Notes on a minibinder for acyl-CoA thioesterase

Two neighbouring arginines on a helix are the most distinctive feature of this site on acyl-CoA thioesterase, the target. They put two positive charges beside a mostly greasy surface, so a binder has to deal with both. The chain used here may be only one domain of the protein.

Target sequence: MKRTQLKPEFIASIWTTEQDCLLIENSLLSIEELTQLLPFSEEEIQVRKAILGLVRRQRQMNRI

Starting minibinder: KEKESKLTKIMIILYKMLKWLSNQFKKKGVSPDDIKDALEEMRKDFVDDIIDLKIIFEEADFSDTDKEEEKELEKIYDEIFDEVIKEIKEE

Predicted complex (target, then binder):
């Protein structure tokens, strides 16, 4: 069983500022590439991108 | 105290996000003035995202955010926004 519930506060407390910056700088990389760059699972990375608002900002940018 | 430390993290993240967005617009050929306008349109959305981040980082109840904290975050956004726009125009 791999689906231990991940709460936002748990995820927020794990990521360092440097890791968040790396995610932001490389947000357009594939999920496979991101899991090689960051010590987090695919699910954790997707949740973190949502918490940081990266998905929302990418959608806004794509409309321009 | 601890609030100040988390605020520094938020400032760094916000700077990186604004810088990343401005670079993406620049790659698309968007002028600095148009980038400024686009980022200004995103201002409220960014401030809302920052408030959510602060709540998550502090493990605070959603109802704990008040107008004073929101104004402080807006000021921080505006300071970082001005710096990023300055950098874009100097390129």
């Amino acid at each position: 069983m791999k689906r231990t519930q991940l709460k936002p506060e748990f995820i927020a407390s794990i990521w360092t500022t440097e890791q968040d910056c790396l995610l932001i700088e490389n947000s357009l990389l594939s999920i496979e590439e991101l899991t090689q760059l960051l010590p987090f699972s695919e699910e954790e990375i997707q949740v973190r991108k949502a918490i940081l608002g990266l998905v929302r900002r990418q959608r806004q940018m794509n409309r321009i | 105290k601890e609030k100040e430390s988390k605020l520094t993290k938020i400032m760094i993240i916000l700077y990186k996000m604004l810088k990343w967005l401005s670079n993406q617009f620049k790659k698309k050929g968007v002028s600095p003035d148009d980038i400024k306008d686009a980022l200004e349109e995103m201002r409220k959305d960014f401030v809302d995202d920052i408030i959510d981040l602060k709540i998550i980082f502090e493990e605070a109840d959603f109802s704990d955010t008040d107008k004073e904290e929101e104004k402080e975050l807006e000021k921080i956004y505006d300071e970082i926004f001005d710096e990023v726009i300055k950098e874009i125009k100097e390129e």

The arginines are Arg56 and Arg57 of the target. Around them lie the target's Ile24, Leu52, Leu54 and Met61, with Glu25 supplying a negative charge and Thr17 and Arg48 at one edge. The starting binder covered this surface with two helices. On helix 1, Ile13, Met17, Trp20, Leu21 and Phe25 made mainly greasy contacts, while Lys16 paired with the target's Glu25. On helix 2, Asp49 formed salt bridges with both arginines and Asp45 hydrogen-bonded to the target's Gln60. All changes below are in the binder, and each candidate was built on the running best, at first the starting design. The structures are computed models, and every verdict on binding comes from a predicted interface, not from a measurement.

The first candidate was Ile12Pro/Gln24Leu/Leu53Phe/Phe57Leu. Ile12 rested on the target's Thr17, Gln24 on Met61, and Leu53 on Ile51 and Leu52, while Phe57 only grazed Ala12 and Arg48. Swapping in these four changes was predicted to leave an equally good binder of the target, so the running best stayed as it was. The new residues kept the old contacts, and Leu24 added the target's Leu28. Elsewhere, Ile13 lost Leu52 and Trp20 lost a hydrogen bond to the backbone of Ile24. Small gains and losses probably offset each other.

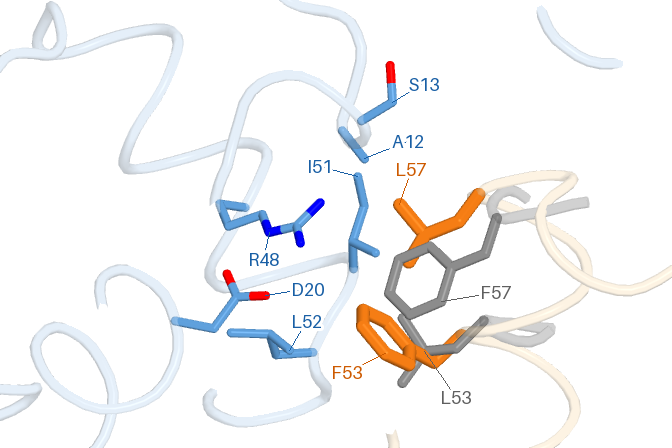
Close-up of Leu53Phe/Phe57Leu, with the old side chains gray, the new ones orange, and target residues Ala12, Ser13, Asp20, Arg48, Ile51 and Leu52 blue. Dashes in these pictures mark polar contacts in a single prediction; only those that persist from model to model count as bonds in the text.

The next candidate was Asp49Ala/Phe57Gln/Glu59Met. Asp49 held both target arginines, and Phe57 and Glu59 had only marginal contacts. Applied to the running best, the set was predicted to disfavor binding, and it was dropped. Ala49 had no charge to offer and made only faint contact with the target's Ile51 and Leu52. Asp45 picked up a salt bridge with Arg56, and Met59 reached Ile11. Losing the acid at 49 is a likely reason for the decline, though three changes came together.

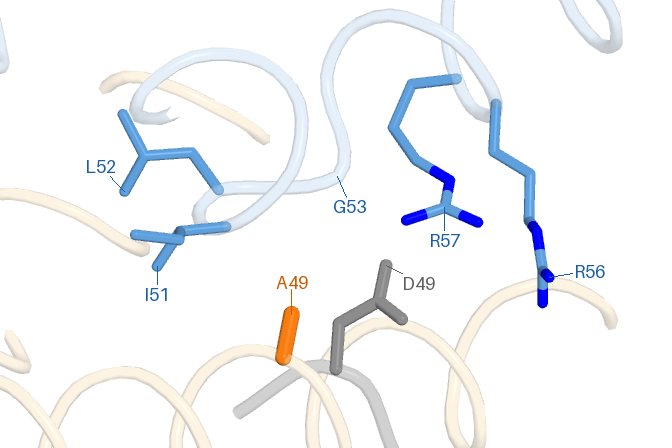
Close-up of Asp49Ala, with target residues Ile51, Leu52, Gly53, Arg56 and Arg57 drawn.

Lys9Ser/Lys16Arg/Glu59Lys came next. Lys9 hydrogen-bonded to the backbone of the target's Trp15 and touched Thr17, but sat near the like-charged Arg48. Lys16 contacted Cys21 and Ile24 and paired with Glu25. Binding was evaluated by prediction for this set, which neither helped nor hurt, so it was not carried forward. Ser9 hydrogen-bonded to Thr17, and Arg16 kept the Glu25 salt bridge while losing Ile24. Lysine and arginine carry the same charge, which probably explains why that pairing survived.

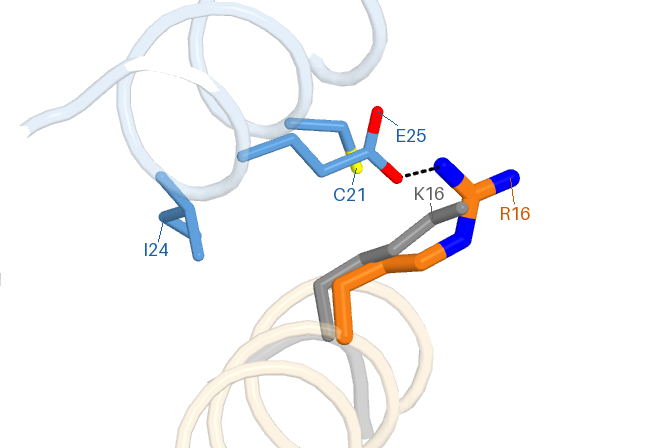
Close-up of Lys16Arg, with target residues Cys21, Ile24 and Glu25 drawn.

Ile13Met/Met17Gly/Leu21Thr/Leu53Phe changed four contact residues at once. Ile13 sat against the target's Asp20 and Leu52, Met17 against Ile24 and Leu54, Leu21 against Arg57 and Met61, and Leu53 against Ile51 and Leu52. Predicted outcome: a large loss of affinity, and the candidate was set aside. The model gave no trustworthy placement, so there are no new contacts to read. Met17Gly removed a whole greasy side chain and may have contributed, but this set cannot isolate it.

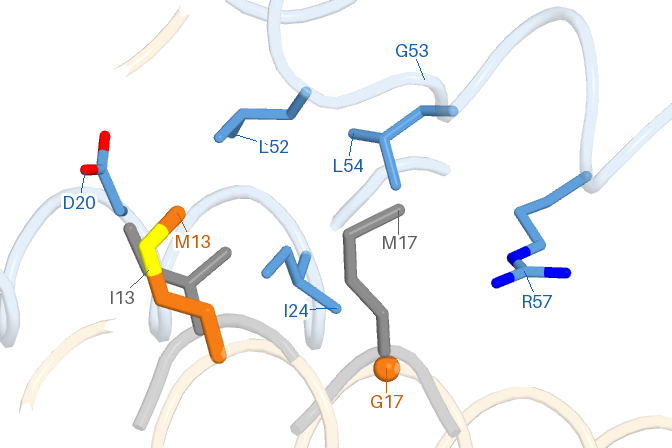
Close-up of Ile13Met/Met17Gly, with target residues Asp20, Ile24, Leu52, Gly53, Leu54 and Arg57 drawn.

Leu21Thr was then tried alone, replacing the leucine that lay on the target's Arg57 and Met61. For this variant, the predicted binding affinity improved, and Thr21 was carried forward into a new running best. Thr21 itself touched those two residues only lightly. Around it, Met17 and Trp20 gained contact with Arg57, and Asp52 formed a salt bridge with Arg56, although Trp20 lost its hydrogen bond to the backbone of Ile24. A smaller side chain at 21 may have left its neighbours more room near the arginines.

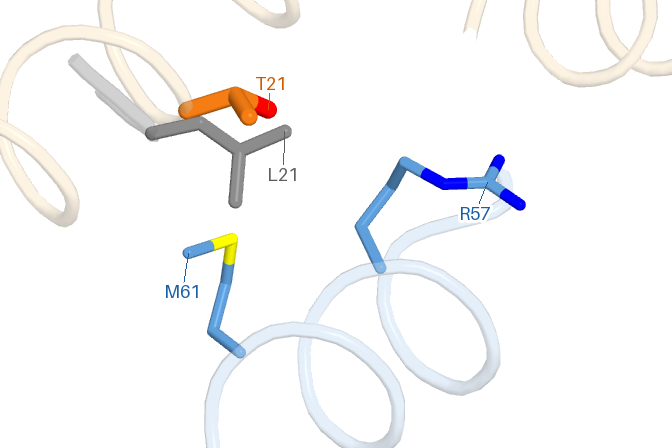
Close-up of Leu21Thr, with target residues Arg57 and Met61 drawn.

Lys16Pro/Met17Tyr/Met42Trp/Glu59Asp followed. Lys16 paired with the target's Glu25, Met17 touched Ile24, Leu54 and Arg57, Met42 lightly met Arg57 and Gln60, and Glu59 had no steady contact. Swapping in this set was predicted to leave a much weaker binder of the target, so the running best was kept. No reliable docked arrangement emerged. Proline usually disrupts a helix and cannot replace lysine's charge, which makes Lys16Pro a plausible suspect within the group.

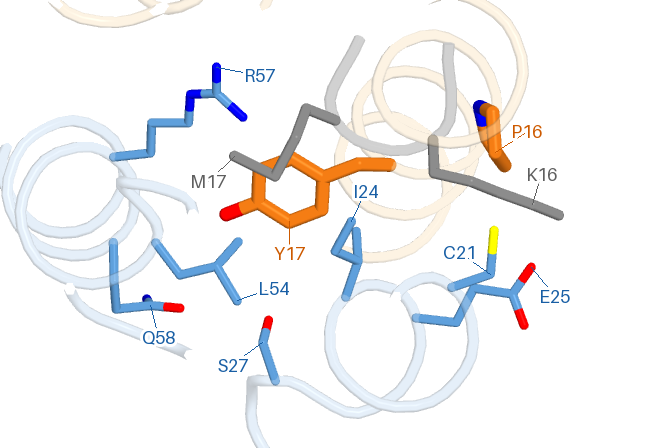
Close-up of Lys16Pro/Met17Tyr, with target residues Cys21, Ile24, Glu25, Ser27, Leu54, Arg57 and Gln58 drawn.

Ile12Tyr/Lys28Trp/Asp45Tyr/Asp52Trp brought in four large aromatics. Ile12 touched the target's Thr17, Lys28 hydrogen-bonded to the backbone of Met61 and lay on Met61 and Ile64, Asp45 hydrogen-bonded to Gln60, and Asp52 paired with Arg56. Applied to the running best, the set was predicted to disfavor binding strongly, and it was rejected. Tyr12 added Cys21 and Tyr45 still covered Gln60, but the Lys28 hydrogen bond and the Asp52 salt bridge were gone. Giving up two acids near the arginines is a likely part of the cost.

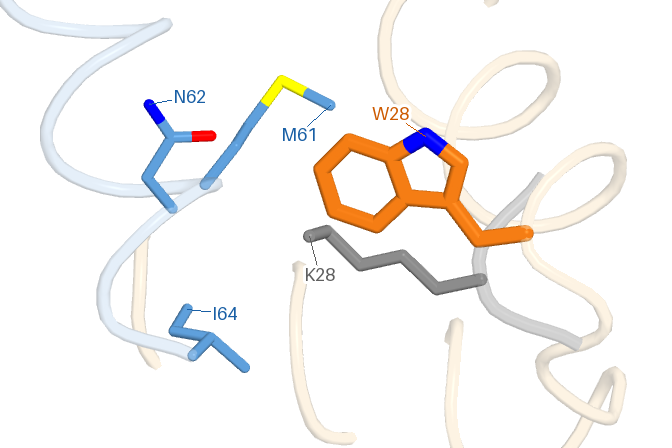
Close-up of Lys28Trp, with target residues Met61, Asn62 and Ile64 drawn.

Gln24Glu/Phe25Leu/Asp52Glu was milder. Gln24 touched the target's Met61, Phe25 covered Met61 and Ile64, and Asp52 paired with Arg56. Binding was evaluated by prediction for this set, which neither helped nor hurt, and none of it was carried forward. Glu24 and Leu25 kept the old contacts, while Glu52 lost its hold on Arg56. Leucine is greasy like phenylalanine, which probably let it cover the same patch.

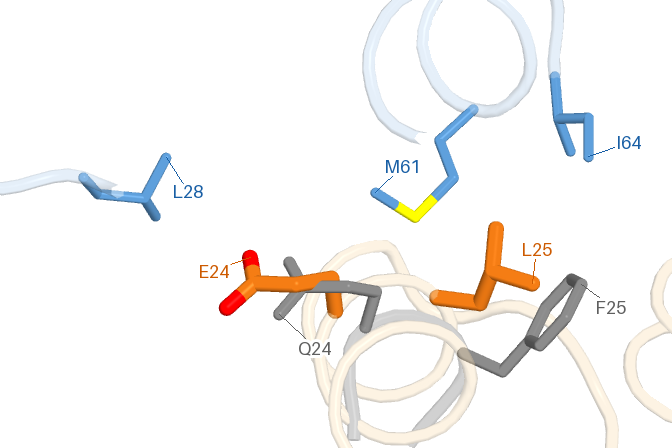
Close-up of Gln24Glu/Phe25Leu, with target residues Leu28, Met61 and Ile64 drawn.

Asp49Glu was tested alone, lengthening the acid that held both target arginines. Predicted outcome: a loss of affinity, so Asp49 stayed. Glu49 kept both salt bridges, and Trp20 regained its hydrogen bond to the backbone of Ile24, but Asp52 lost Arg56 and Trp20 lost Leu54. The longer side chain may have upset this neighbourhood, although the contacts alone do not settle it.

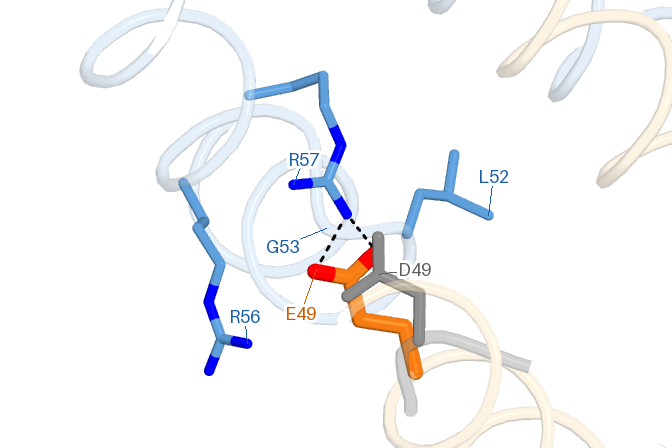
Close-up of Asp49Glu, with target residues Leu52, Gly53, Arg56 and Arg57 drawn.

Ile12Leu/Phe25Tyr/Phe57Leu/Glu59Leu came next. Ile12 touched the target's Thr17, Phe25 covered Met61 and Ile64, Phe57 only grazed Arg48, and Glu59 touched nothing steadily. For this variant, the predicted binding affinity declined sharply, and the running best was unchanged. Leu12 added Cys21 and Tyr25 kept its contacts, while Ile13 lost Leu52 and Lys16 lost Ile24. These modest shifts do not explain so large a drop.

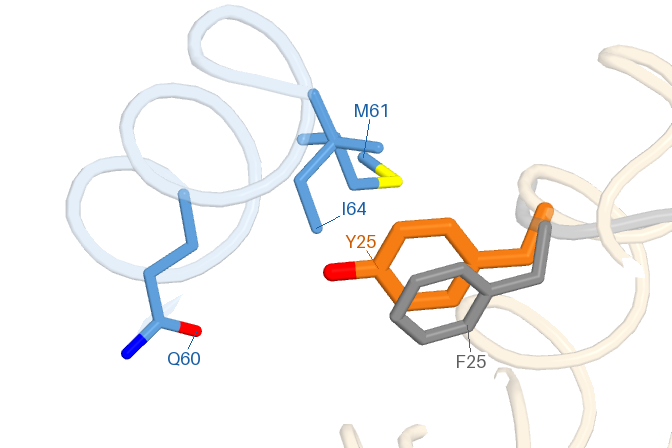
Close-up of Phe25Tyr, with target residues Gln60, Met61 and Ile64 drawn.

Met42Leu/Asp45Ala/Asp49Arg altered the face toward the arginines. Met42 lightly met the target's Arg57 and Gln60, Asp45 hydrogen-bonded to Gln60, and Asp49 paired with Arg56 and Arg57. Swapping in these changes was predicted to leave a far weaker binder of the target, and they were discarded. The model could not settle on a binding arrangement. Arg49 would put positive charge where two arginines already sit, so repulsion is a likely contributor.

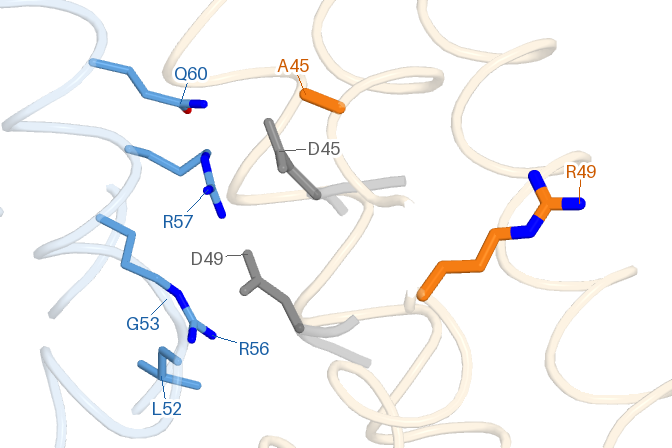
Close-up of Asp49Arg/Asp45Ala, the variant laid onto the earlier design's pose, with target residues Leu52, Gly53, Arg56, Arg57 and Gln60 drawn.

Phe25Leu/Ile50Met/Phe57Lys returned to position 25. Phe25 covered the target's Met61 and Ile64, Ile50 had no steady contact, and Phe57 only grazed Arg48. Applied to the running best, the set was predicted to favor binding, and all three changes were carried forward. Leu25 kept both contacts, Met50 lightly met Leu52, and Asp45 gained Arg56. Lys57 sat near the like-charged Arg48, and several greasy contacts from Ile13, Met17 and Trp20 were lost. The contacts do not show which change brought the gain.

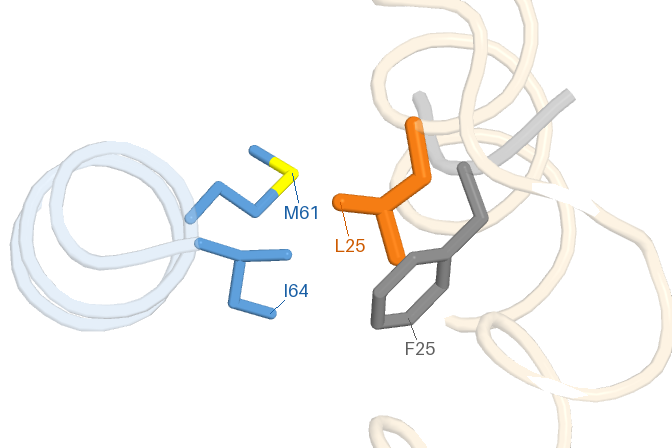
Close-up of Phe25Leu, with target residues Met61 and Ile64 drawn.

Ile13Val/Leu25Ile/Asp45Gly/Asp49Gln removed both acids. Ile13 touched the target's Asp20, Leu25 covered Met61 and Ile64, Asp45 held Arg56 and Gln60, and Asp49 paired with both arginines. Binding was evaluated by prediction for this set, which hurt it badly, so the running best stood. Ile25 kept its contacts, but Gly45 only brushed Arg57, and Gln49 turned to Gly53, hydrogen-bonding to its backbone. Losing two negative charges opposite the arginines is the likeliest reason.

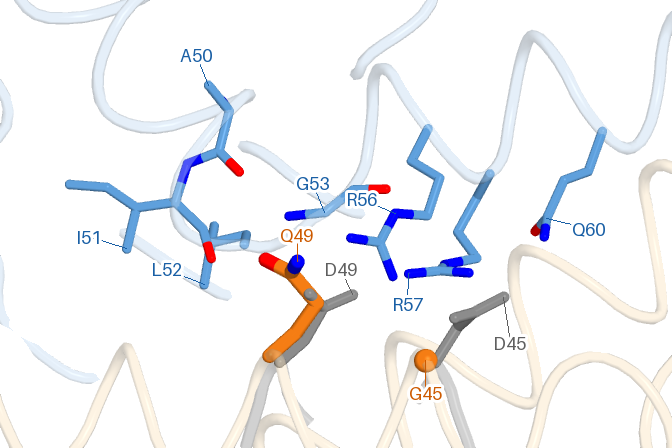
Close-up of Asp49Gln/Asp45Gly, with target residues Ala50, Ile51, Leu52, Gly53, Arg56, Arg57 and Gln60 drawn.

Phe46Ile/Asp49Glu/Phe62Gly/Ile88Val brought glutamate back to 49 in a changed setting. Phe46 lay on the target's Arg57, Asp49 paired with both arginines, and Phe62 and Ile88 had no steady contact. Predicted outcome: a gain of affinity, and all four changes were carried forward. Ile46 still covered Arg57, and Glu49 kept both salt bridges while adding Gly53. Met17 regained Arg57, and Lys16 and Trp20 gained Glu25. The smaller Ile46 may have made room for the longer acid, but the changes were not separated.

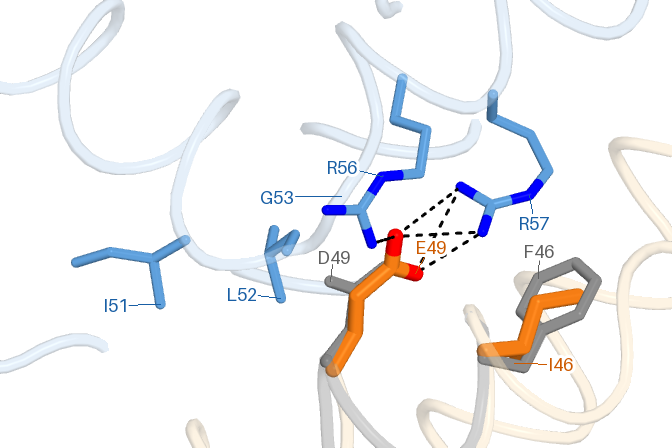
Close-up of Asp49Glu/Phe46Ile, with target residues Ile51, Leu52, Gly53, Arg56 and Arg57 drawn.

Ala60Asp was a single change at a residue without steady target contact. For this variant, the predicted binding affinity declined, and Ala60 was kept. Asp60 touched nothing either, and the only contact lost was Ile13 on the target's Thr17. The contacts do not explain the decline.

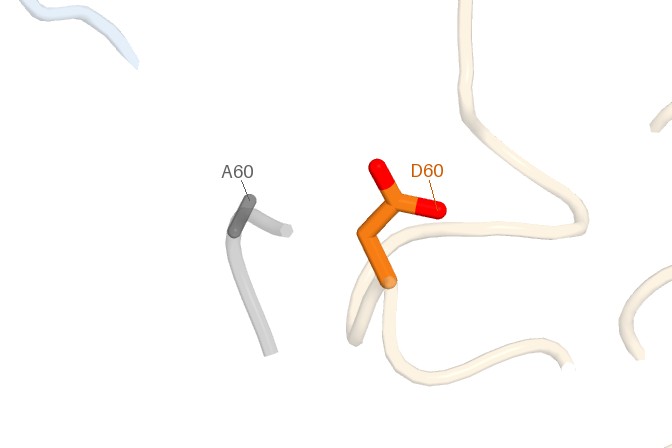
Close-up of Ala60Asp, the old binder laid onto the new pose, with no target residue close enough to be drawn.

Ile10Val/Lys26Ala/Val30Leu worked around the edge of helix 1. Ile10 and Lys26 had no steady contact, and Val30 only skimmed the target's Ile64. Swapping in this set was predicted to leave an equally good binder of the target, so it was not adopted. Leu30 made fuller contact with Ile64, but Leu25 lost that residue and Lys28 lost its hydrogen bond to the backbone of Met61. The larger greasy residue probably gained about what its neighbours gave up.

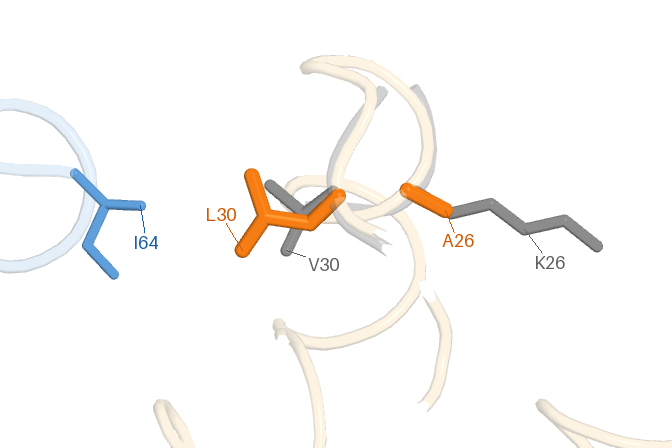
Close-up of Val30Leu/Lys26Ala, with target residue Ile64 drawn.

Asp48Glu lengthened an acid that had no steady target contact. Applied to the running best, it was predicted to be binding-neutral, and Asp48 stayed. Glu48 came only lightly against the target's Arg56. The charge was unchanged and the new contact slight, which fits the flat result.

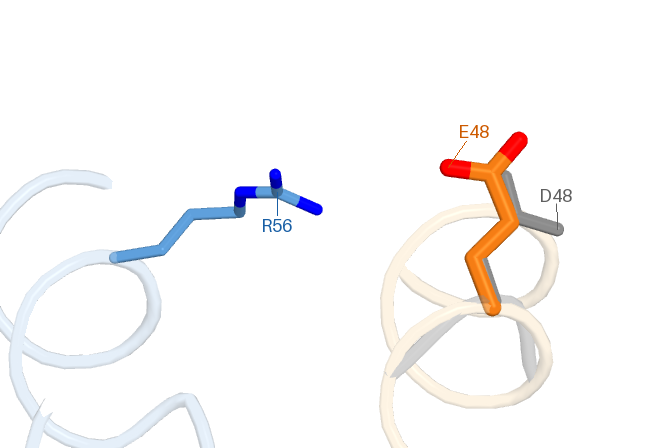
Close-up of Asp48Glu, with target residue Arg56 drawn.

The overall best was therefore the candidate that added Phe46Ile/Asp49Glu/Phe62Gly/Ile88Val to Leu21Thr and Phe25Leu/Ile50Met/Phe57Lys. It was predicted to bind far better than the starting design.

Final design: KEKESKLTKIMIILYKMLKWTSNQLKKKGVSPDDIKDALEEMRKDIVDEMIDLKIIKEEADGSDTDKEEEKELEKIYDEIFDEVIKEVKEE

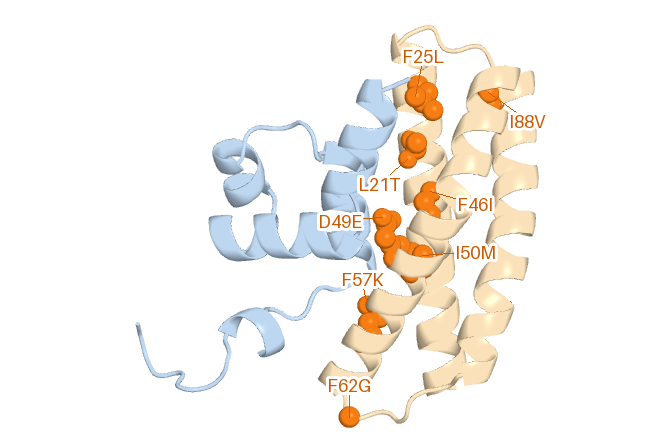
The whole final complex, with the target pale blue, the binder pale orange, and the side chains that differ from the start shown as orange spheres.

For this target, the predictions favor negative charge facing Arg56 and Arg57. Position 49 wants an acid: sets with alanine, glutamine or arginine there all fell. Glutamate lost when tried alone but belonged to a later winning set, so its value seems to depend on its surroundings. Aspartate at 45 looks worth keeping, since every set that replaced it did badly, though never in isolation.

On helix 1, a positive residue at 16 suits the target's Glu25, and arginine was tolerated there. Trp20, never changed, bridges much of the greasy surface, and Met17 is best left alone, since glycine and tyrosine appeared only in failed sets. Threonine at 21 is the clearest single gain. At 25, leucine covers Met61 and Ile64 as phenylalanine does, while tyrosine and isoleucine appeared only in sets that fell sharply. Lys28 can hydrogen-bond to the backbone of Met61, though one neutral set lost that bond.

The predictions advise against positive charge at 49, proline at 16 and aspartate at 60, the last for reasons the contacts leave open. Lysine at 57 was accepted within a winning set despite the nearby Arg48, so a like charge at that edge need not be ruled out.